# Tuning a nanobody against a pyridoxamine 5'-phosphate oxidase family protein

The target is a pyridoxamine 5'-phosphate oxidase family protein from an unclassified Chloroflexota bacterium. Its site combines a tryptophan-bearing loop and adjoining helix, a patch of strands, and a second stretch of loop and helix.

Target sequence: MLDKLYDQVVACLAAHRTCVISVASPEGGQAALVRYRNRGLEVDCLLPRWSDVVYYLQQDPRVSLVVQEEEGRLRWLRGWGLAQIVSRPDWDGWALGNNAGATLQDLYVVVRVVLRRVDLLDEEQGWGVLGTWERSKADGA

The binder is a 115-residue nanobody, starting as: QVQLQESGGGLVQAGGSLRLSCAVSGITVSNAEMYWYRQAPGKQRELVAIITPAGRIKYADSAKGRFTISRDNTKNTVYLQMDNLKPEDTAVYYCNAEYLLQHYWGQGTQVTVSS

Residues are numbered sequentially along each chain, without an antibody scheme. Initially, CDR2 lies against target Trp50, Asp52 and Tyr55, while CDR3 reaches target Leu33 to Arg35, Pro48, Leu107 and Tyr108. All structures and outcomes here are computed predictions, untested by experiment. Each variant is compared with the reference, the best design so far.

## 1. R56Q and L101A

Together, R56Q and L101A are predicted to destabilize the complex severely. In the reference, binder Arg56 forms a salt bridge with target Asp52, and binder Leu101 rests on the target strand from Leu33 to Arg35. Glutamine lacks the charge and alanine most of the bulk, but the variant cannot be placed reliably, and the two effects cannot be separated.

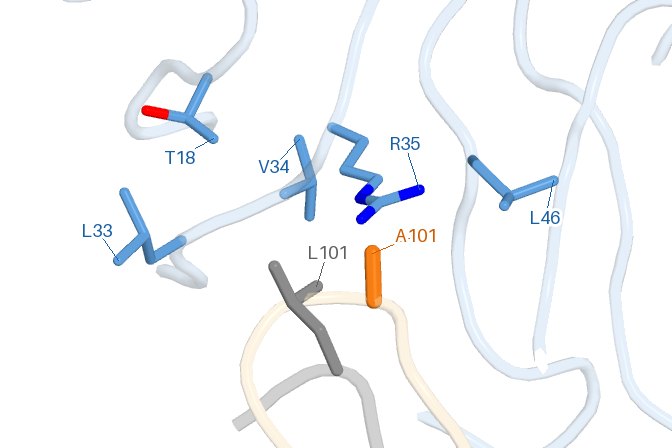
L101A beside target Thr18, Leu33, Val34 and Arg35, with the old side chain gray, the new one orange and target residues blue. Here and below, any dashes link polar atoms that lie close in one sampled model; the text goes by what most predictions agree on, which may be fewer bonds.

## 2. T52K

T52K underperforms badly in silico. Binder Thr52 in CDR2 sits against target Asp52 and hydrogen-bonds to it. Lysine might seem a natural partner for an aspartate, yet no dependable binding geometry emerges. Probably a long side chain cannot fit where the short hydroxyl group already reaches.

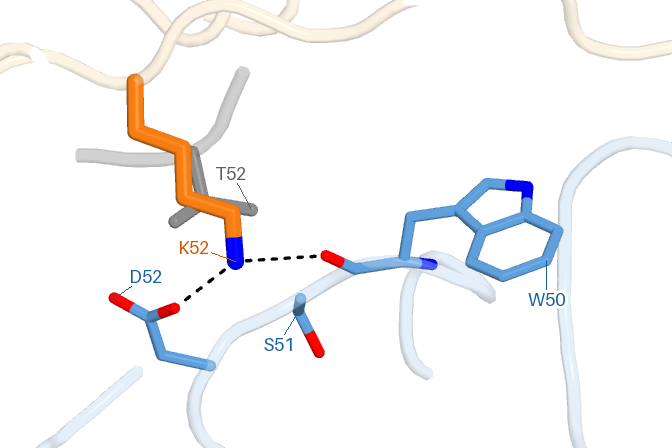
T52K beside target Trp50, Ser51 and Asp52.

## 3. T52N and L101M

Pairing T52N with L101M also falls far below the reference in silico. An amide replaces the hydroxyl facing target Asp52, and a flexible chain replaces the branched leucine on the target strand. Both changes look mild, but the model settles on no trustworthy arrangement, and either could be responsible.

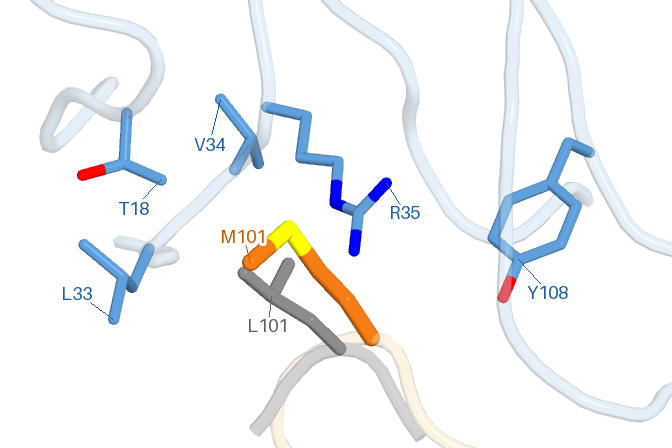
L101M among target Thr18, Leu33, Val34, Arg35 and Tyr108.

## 4. E98I

E98I is predicted to stabilize the complex and is carried forward. Both the old and new CDR3 side chains touch target Pro48, but a proline ring offers nothing to compensate a charge, so isoleucine is plausibly the easier neighbor to bury. A close approach of like charges, binder Glu33 and target Asp52, also disappears.

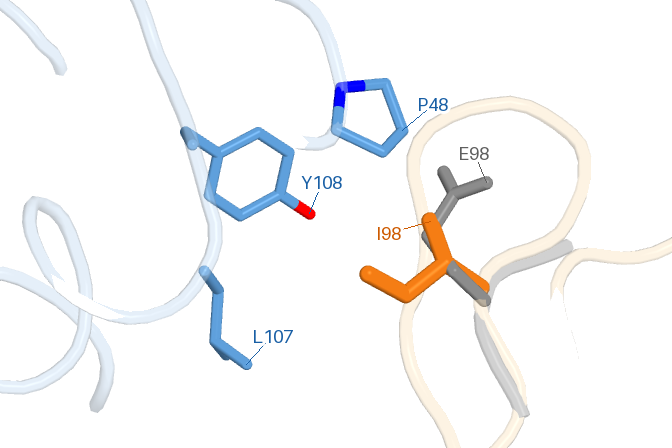
E98I near target Pro48, Leu107 and Tyr108.

## 5. Q102D

With Q102D added, the variant outperforms the reference in silico and replaces it. Binder Gln102 has no persistent partner, whereas aspartate forms a salt bridge with target Arg35, the likely source of the gain. Binder Arg56 also picks up a hydrogen bond to the target Ser51 backbone, and binder Ile98 reaches target Leu107. The improvement comes even though binder Glu33 again approaches target Asp52.

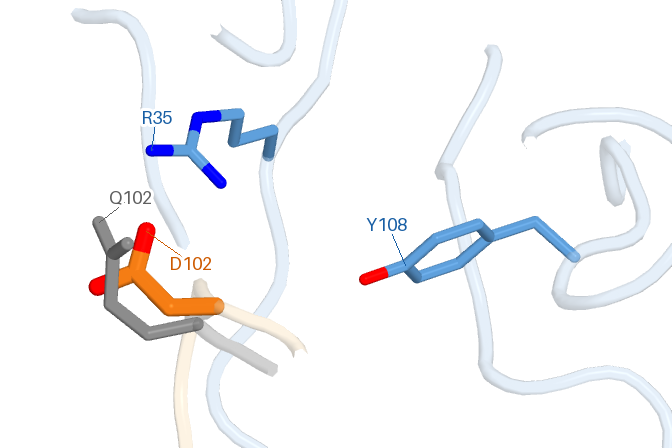
Q102D with target Arg35 and Tyr108.

## 6. I50V and L100P

I50V with L100P leaves predicted stability essentially unchanged, and neither is kept. Valine meets target Trp50 just as binder Ile50 does, while proline settles against target Leu33, which binder Leu100 only grazes. The mutations may each be neutral, or they may offset one another.

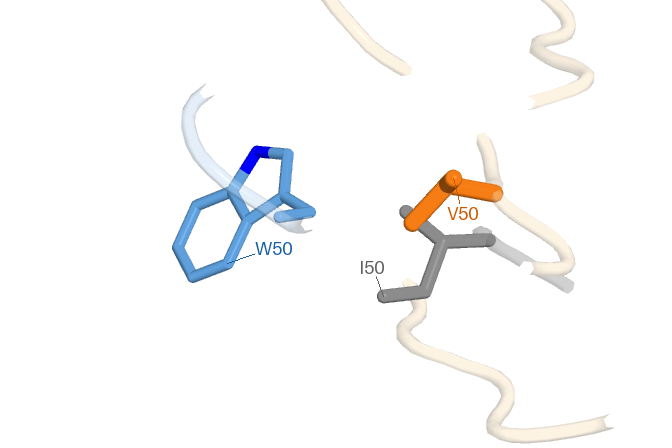
I50V next to target Trp50.

## 7. R56L

A large destabilization is predicted for R56L. Binder Arg56 does several jobs, pairing with target Asp52, hydrogen-bonding to the backbone of target Trp50 and Ser51, and lying against target Tyr55. Leucine touches target Asp52, Tyr55 and Tyr56 but makes none of the polar bonds, and binder Ile98 loses contact with target Tyr108. Nonpolar packing apparently cannot replace arginine's charge and hydrogen-bond donors here.

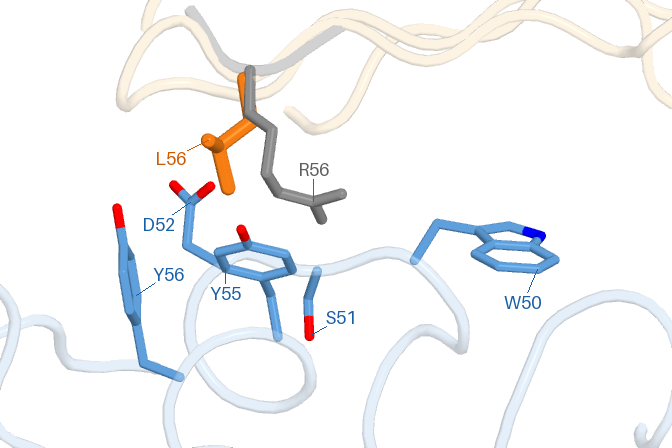
R56L among target Trp50, Ser51, Asp52, Tyr55 and Tyr56.

## 8. E33G and L101A

The variant carrying E33G and L101A underperforms by a wide margin in silico. Glycine in CDR1 gives up binder Glu33's contacts with target Pro48 and Ser51. Binder Ala101 still touches target Leu33 and Val34 and hydrogen-bonds to the strand through its backbone, but loses leucine's packing against target Thr18 and Arg35.

Gains elsewhere, including binder Arg45 against target Ala100, do not compensate. Lost side-chain surface is a reasonable explanation, though each mutation's share is unknown.

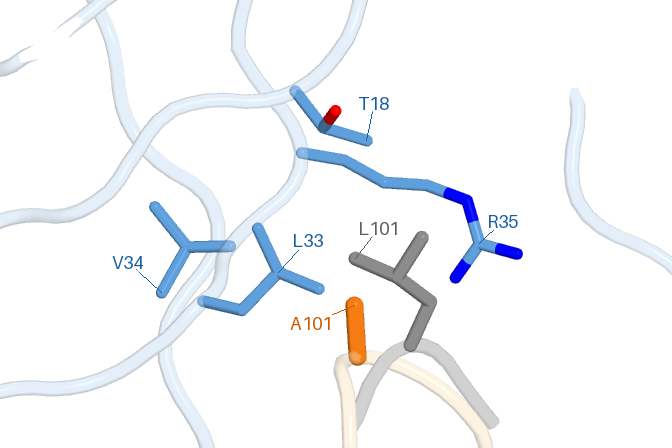
L101A facing target Thr18, Leu33, Val34 and Arg35.

## 9. R56I and D102N

Combining R56I and D102N is predicted to destabilize the complex. Binder Ile56 retains only the contact with target Tyr55, and binder Asn102 merely brushes target Arg35 and Tyr108. The salt bridges to target Asp52 and Arg35 are both gone, which probably accounts for the decline. The contacts do not explain why it is milder than with R56L alone.

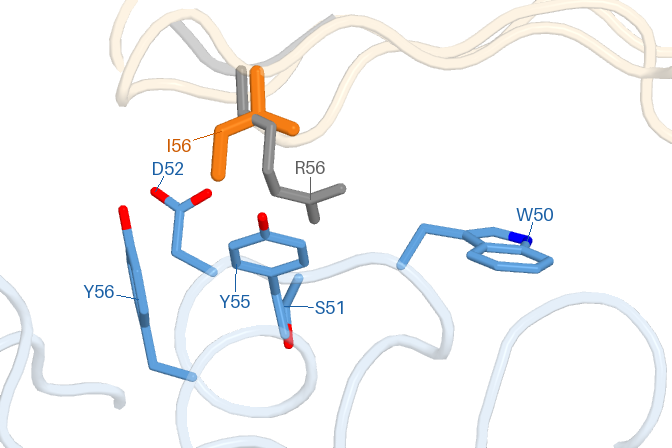
R56I near target Trp50, Ser51, Asp52, Tyr55 and Tyr56.

## 10. I98F and H103F

I98F plus H103F outperforms the reference in silico, and both mutations are carried forward. Binder Phe98 stays on target Pro48 but gives up isoleucine's contacts with target Leu107 and Tyr108. Binder Phe103 lies against those two residues as histidine does, without the hydrogen bond to the tyrosine.

Elsewhere, binder Arg45 engages target Ala100, binder Ala54 closes on target Asp52, and binder Glu33 no longer crowds that aspartate. Phenyl rings may suit this largely nonpolar patch, but neither mutation can be credited alone.

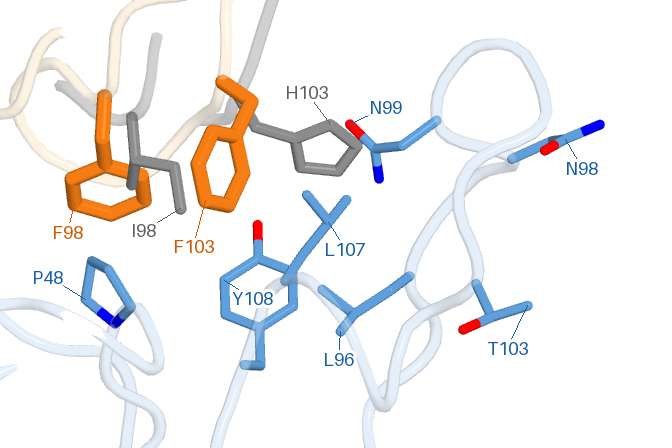
H103F and I98F around target Pro48, Asn99, Leu107 and Tyr108.

## 11. F98H and F103E

F98H and F103E together perform on a par with the reference in silico, so the phenylalanines stay. Binder His98 keeps the contact with target Pro48 and adds Tyr108. Binder Glu103 still lies against target Leu107 and Tyr108, and hydrogen-bonds to the latter. The patch seems to accept polar side chains in a combination that preserves the packing.

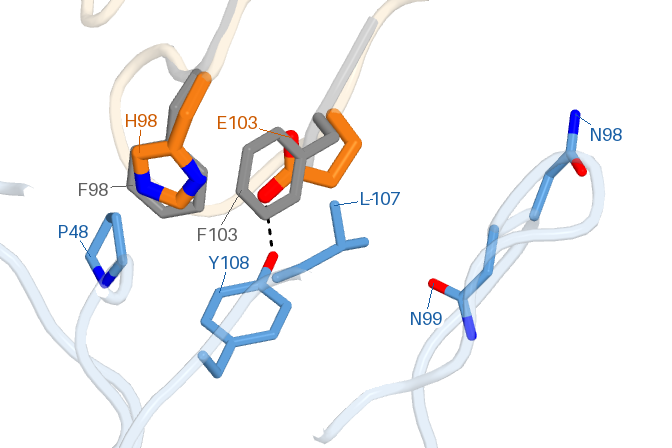
F103E and F98H beside target Pro48, Asn99, Leu107 and Tyr108.

## 12. L101P

L101P is predicted to destabilize the complex sharply. Binder Leu101 covers target Thr18, Leu33, Val34 and Arg35, with a backbone hydrogen bond to the arginine. Proline touches only the last two and loses that bond. Its ring removes the backbone NH and restricts the loop, both probably costly alongside a strand.

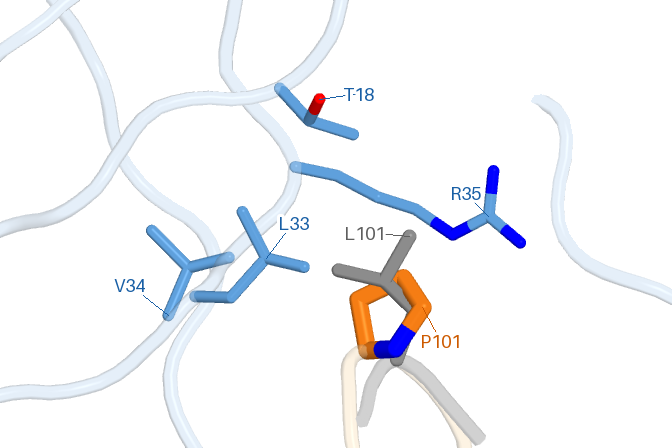
L101P against target Thr18, Leu33, Val34 and Arg35.

## 13. D102E and F103Q

In silico, D102E with F103Q underperforms the reference. Binder Glu102 preserves the salt bridge with target Arg35. Binder Gln103 touches and hydrogen-bonds to target Tyr108 but loses Leu107, and binder Leu101 slips off target Thr18. Reduced packing is the likely cost, although either mutation could contribute.

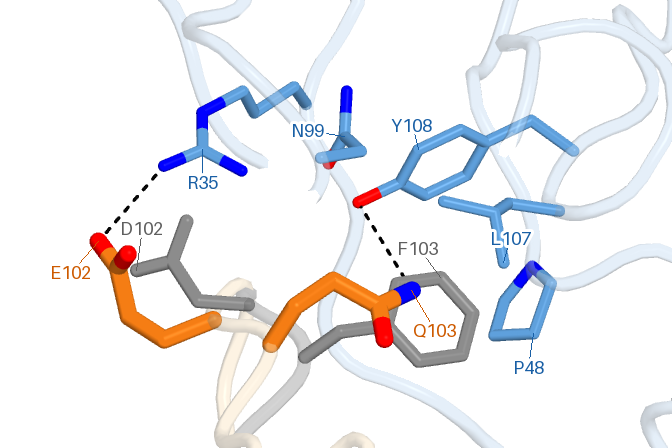
F103Q and D102E near target Arg35, Leu107 and Tyr108.

## 14. F103N

On its own, F103N is predicted to destabilize the complex. Asparagine hydrogen-bonds to target Tyr108 but lacks the ring's packing against target Leu107 and Tyr108. This isolated change suggests that the hydrogen bond is worth less than the surface given up.

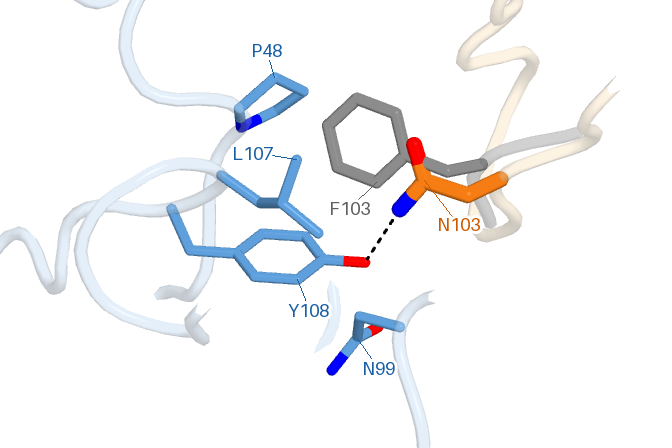
F103N with target Pro48, Asn99, Leu107 and Tyr108.

## 15. L101G

L101G produces a steep drop in predicted stability. Glycine makes a main-chain hydrogen bond with the backbone of target Leu33, but all of leucine's packing vanishes, along with the bond to target Arg35. Binder Leu100 now leans on target Leu33 without rescuing the variant. Backbone pairing alone seems insufficient here, and glycine may also loosen the loop.

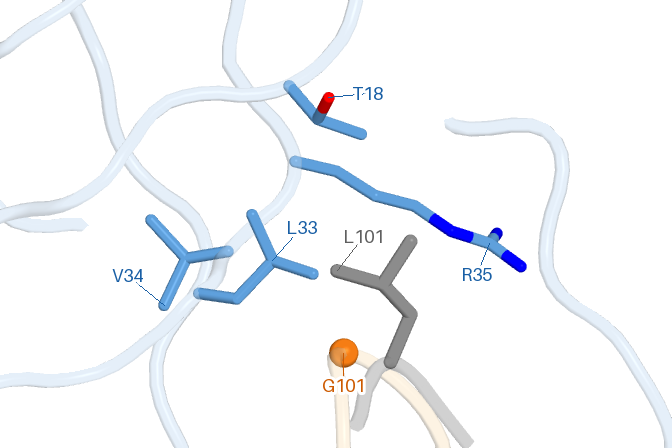
L101G beside target Thr18, Leu33, Val34 and Arg35.

## 16. P53N and F103D

P53N combined with F103D greatly underperforms in silico. Binder residue 53 hardly reaches target Asp52 in either form, though neighboring binder Ala54 loses its packing there. Binder Asp103 trades its packing against target Leu107 and Tyr108 for a hydrogen bond to the tyrosine. A short, charged side chain by that patch, a more flexible CDR2, or both could explain why the loss exceeds that of F103N.

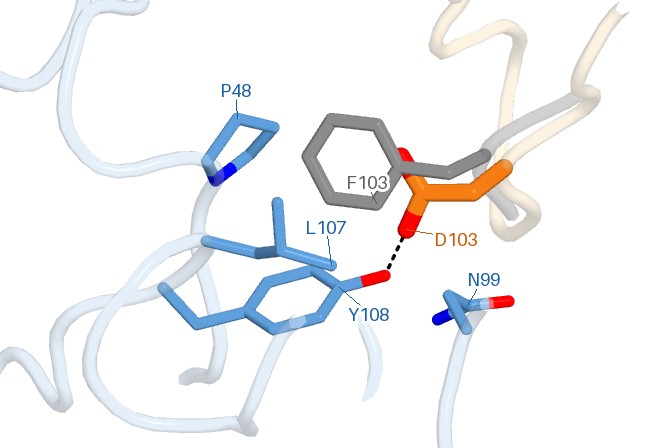
F103D near target Pro48, Asn99, Leu107 and Tyr108.

## What this target wants from a binder

The best design is variant 10, which differs from the start by E98F, Q102D and H103F and far outperforms it in silico.

Final sequence: QVQLQESGGGLVQAGGSLRLSCAVSGITVSNAEMYWYRQAPGKQRELVAIITPAGRIKYADSAKGRFTISRDNTKNTVYLQMDNLKPEDTAVYYCNAFYLLDFYWGQGTQVTVSS

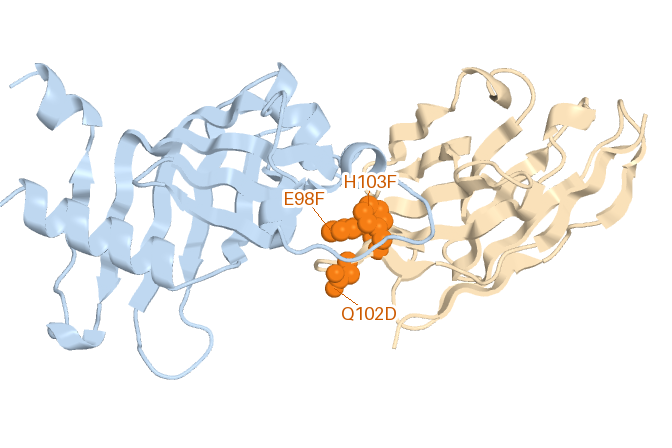
The whole final complex, with the target pale blue, the binder pale orange and side chains that differ from the start as orange spheres.

In CDR2, the predictions favor a precise polar fit around target Asp52, with threonine at binder position 52 and arginine at 56. Next to these, binder Leu47, Ile50 and Lys58 lie against target Trp50, though their individual importance is untested.

In CDR3, they favor leucine at binder position 101, supplying both bulk and a backbone hydrogen bond to the target strand, and aspartate at 102 to pair with target Arg35. Binder positions 98 and 103 do best with side chains that cover target Pro48, Leu107 and Tyr108. Two phenylalanines serve, and a histidine and glutamate pair does about as well.

The predictions argue against lysine at binder position 52, aliphatic replacements for Arg56, glutamate at 98, glycine or proline at 101, and short polar residues at 103 that gain a hydrogen bond at the expense of packing.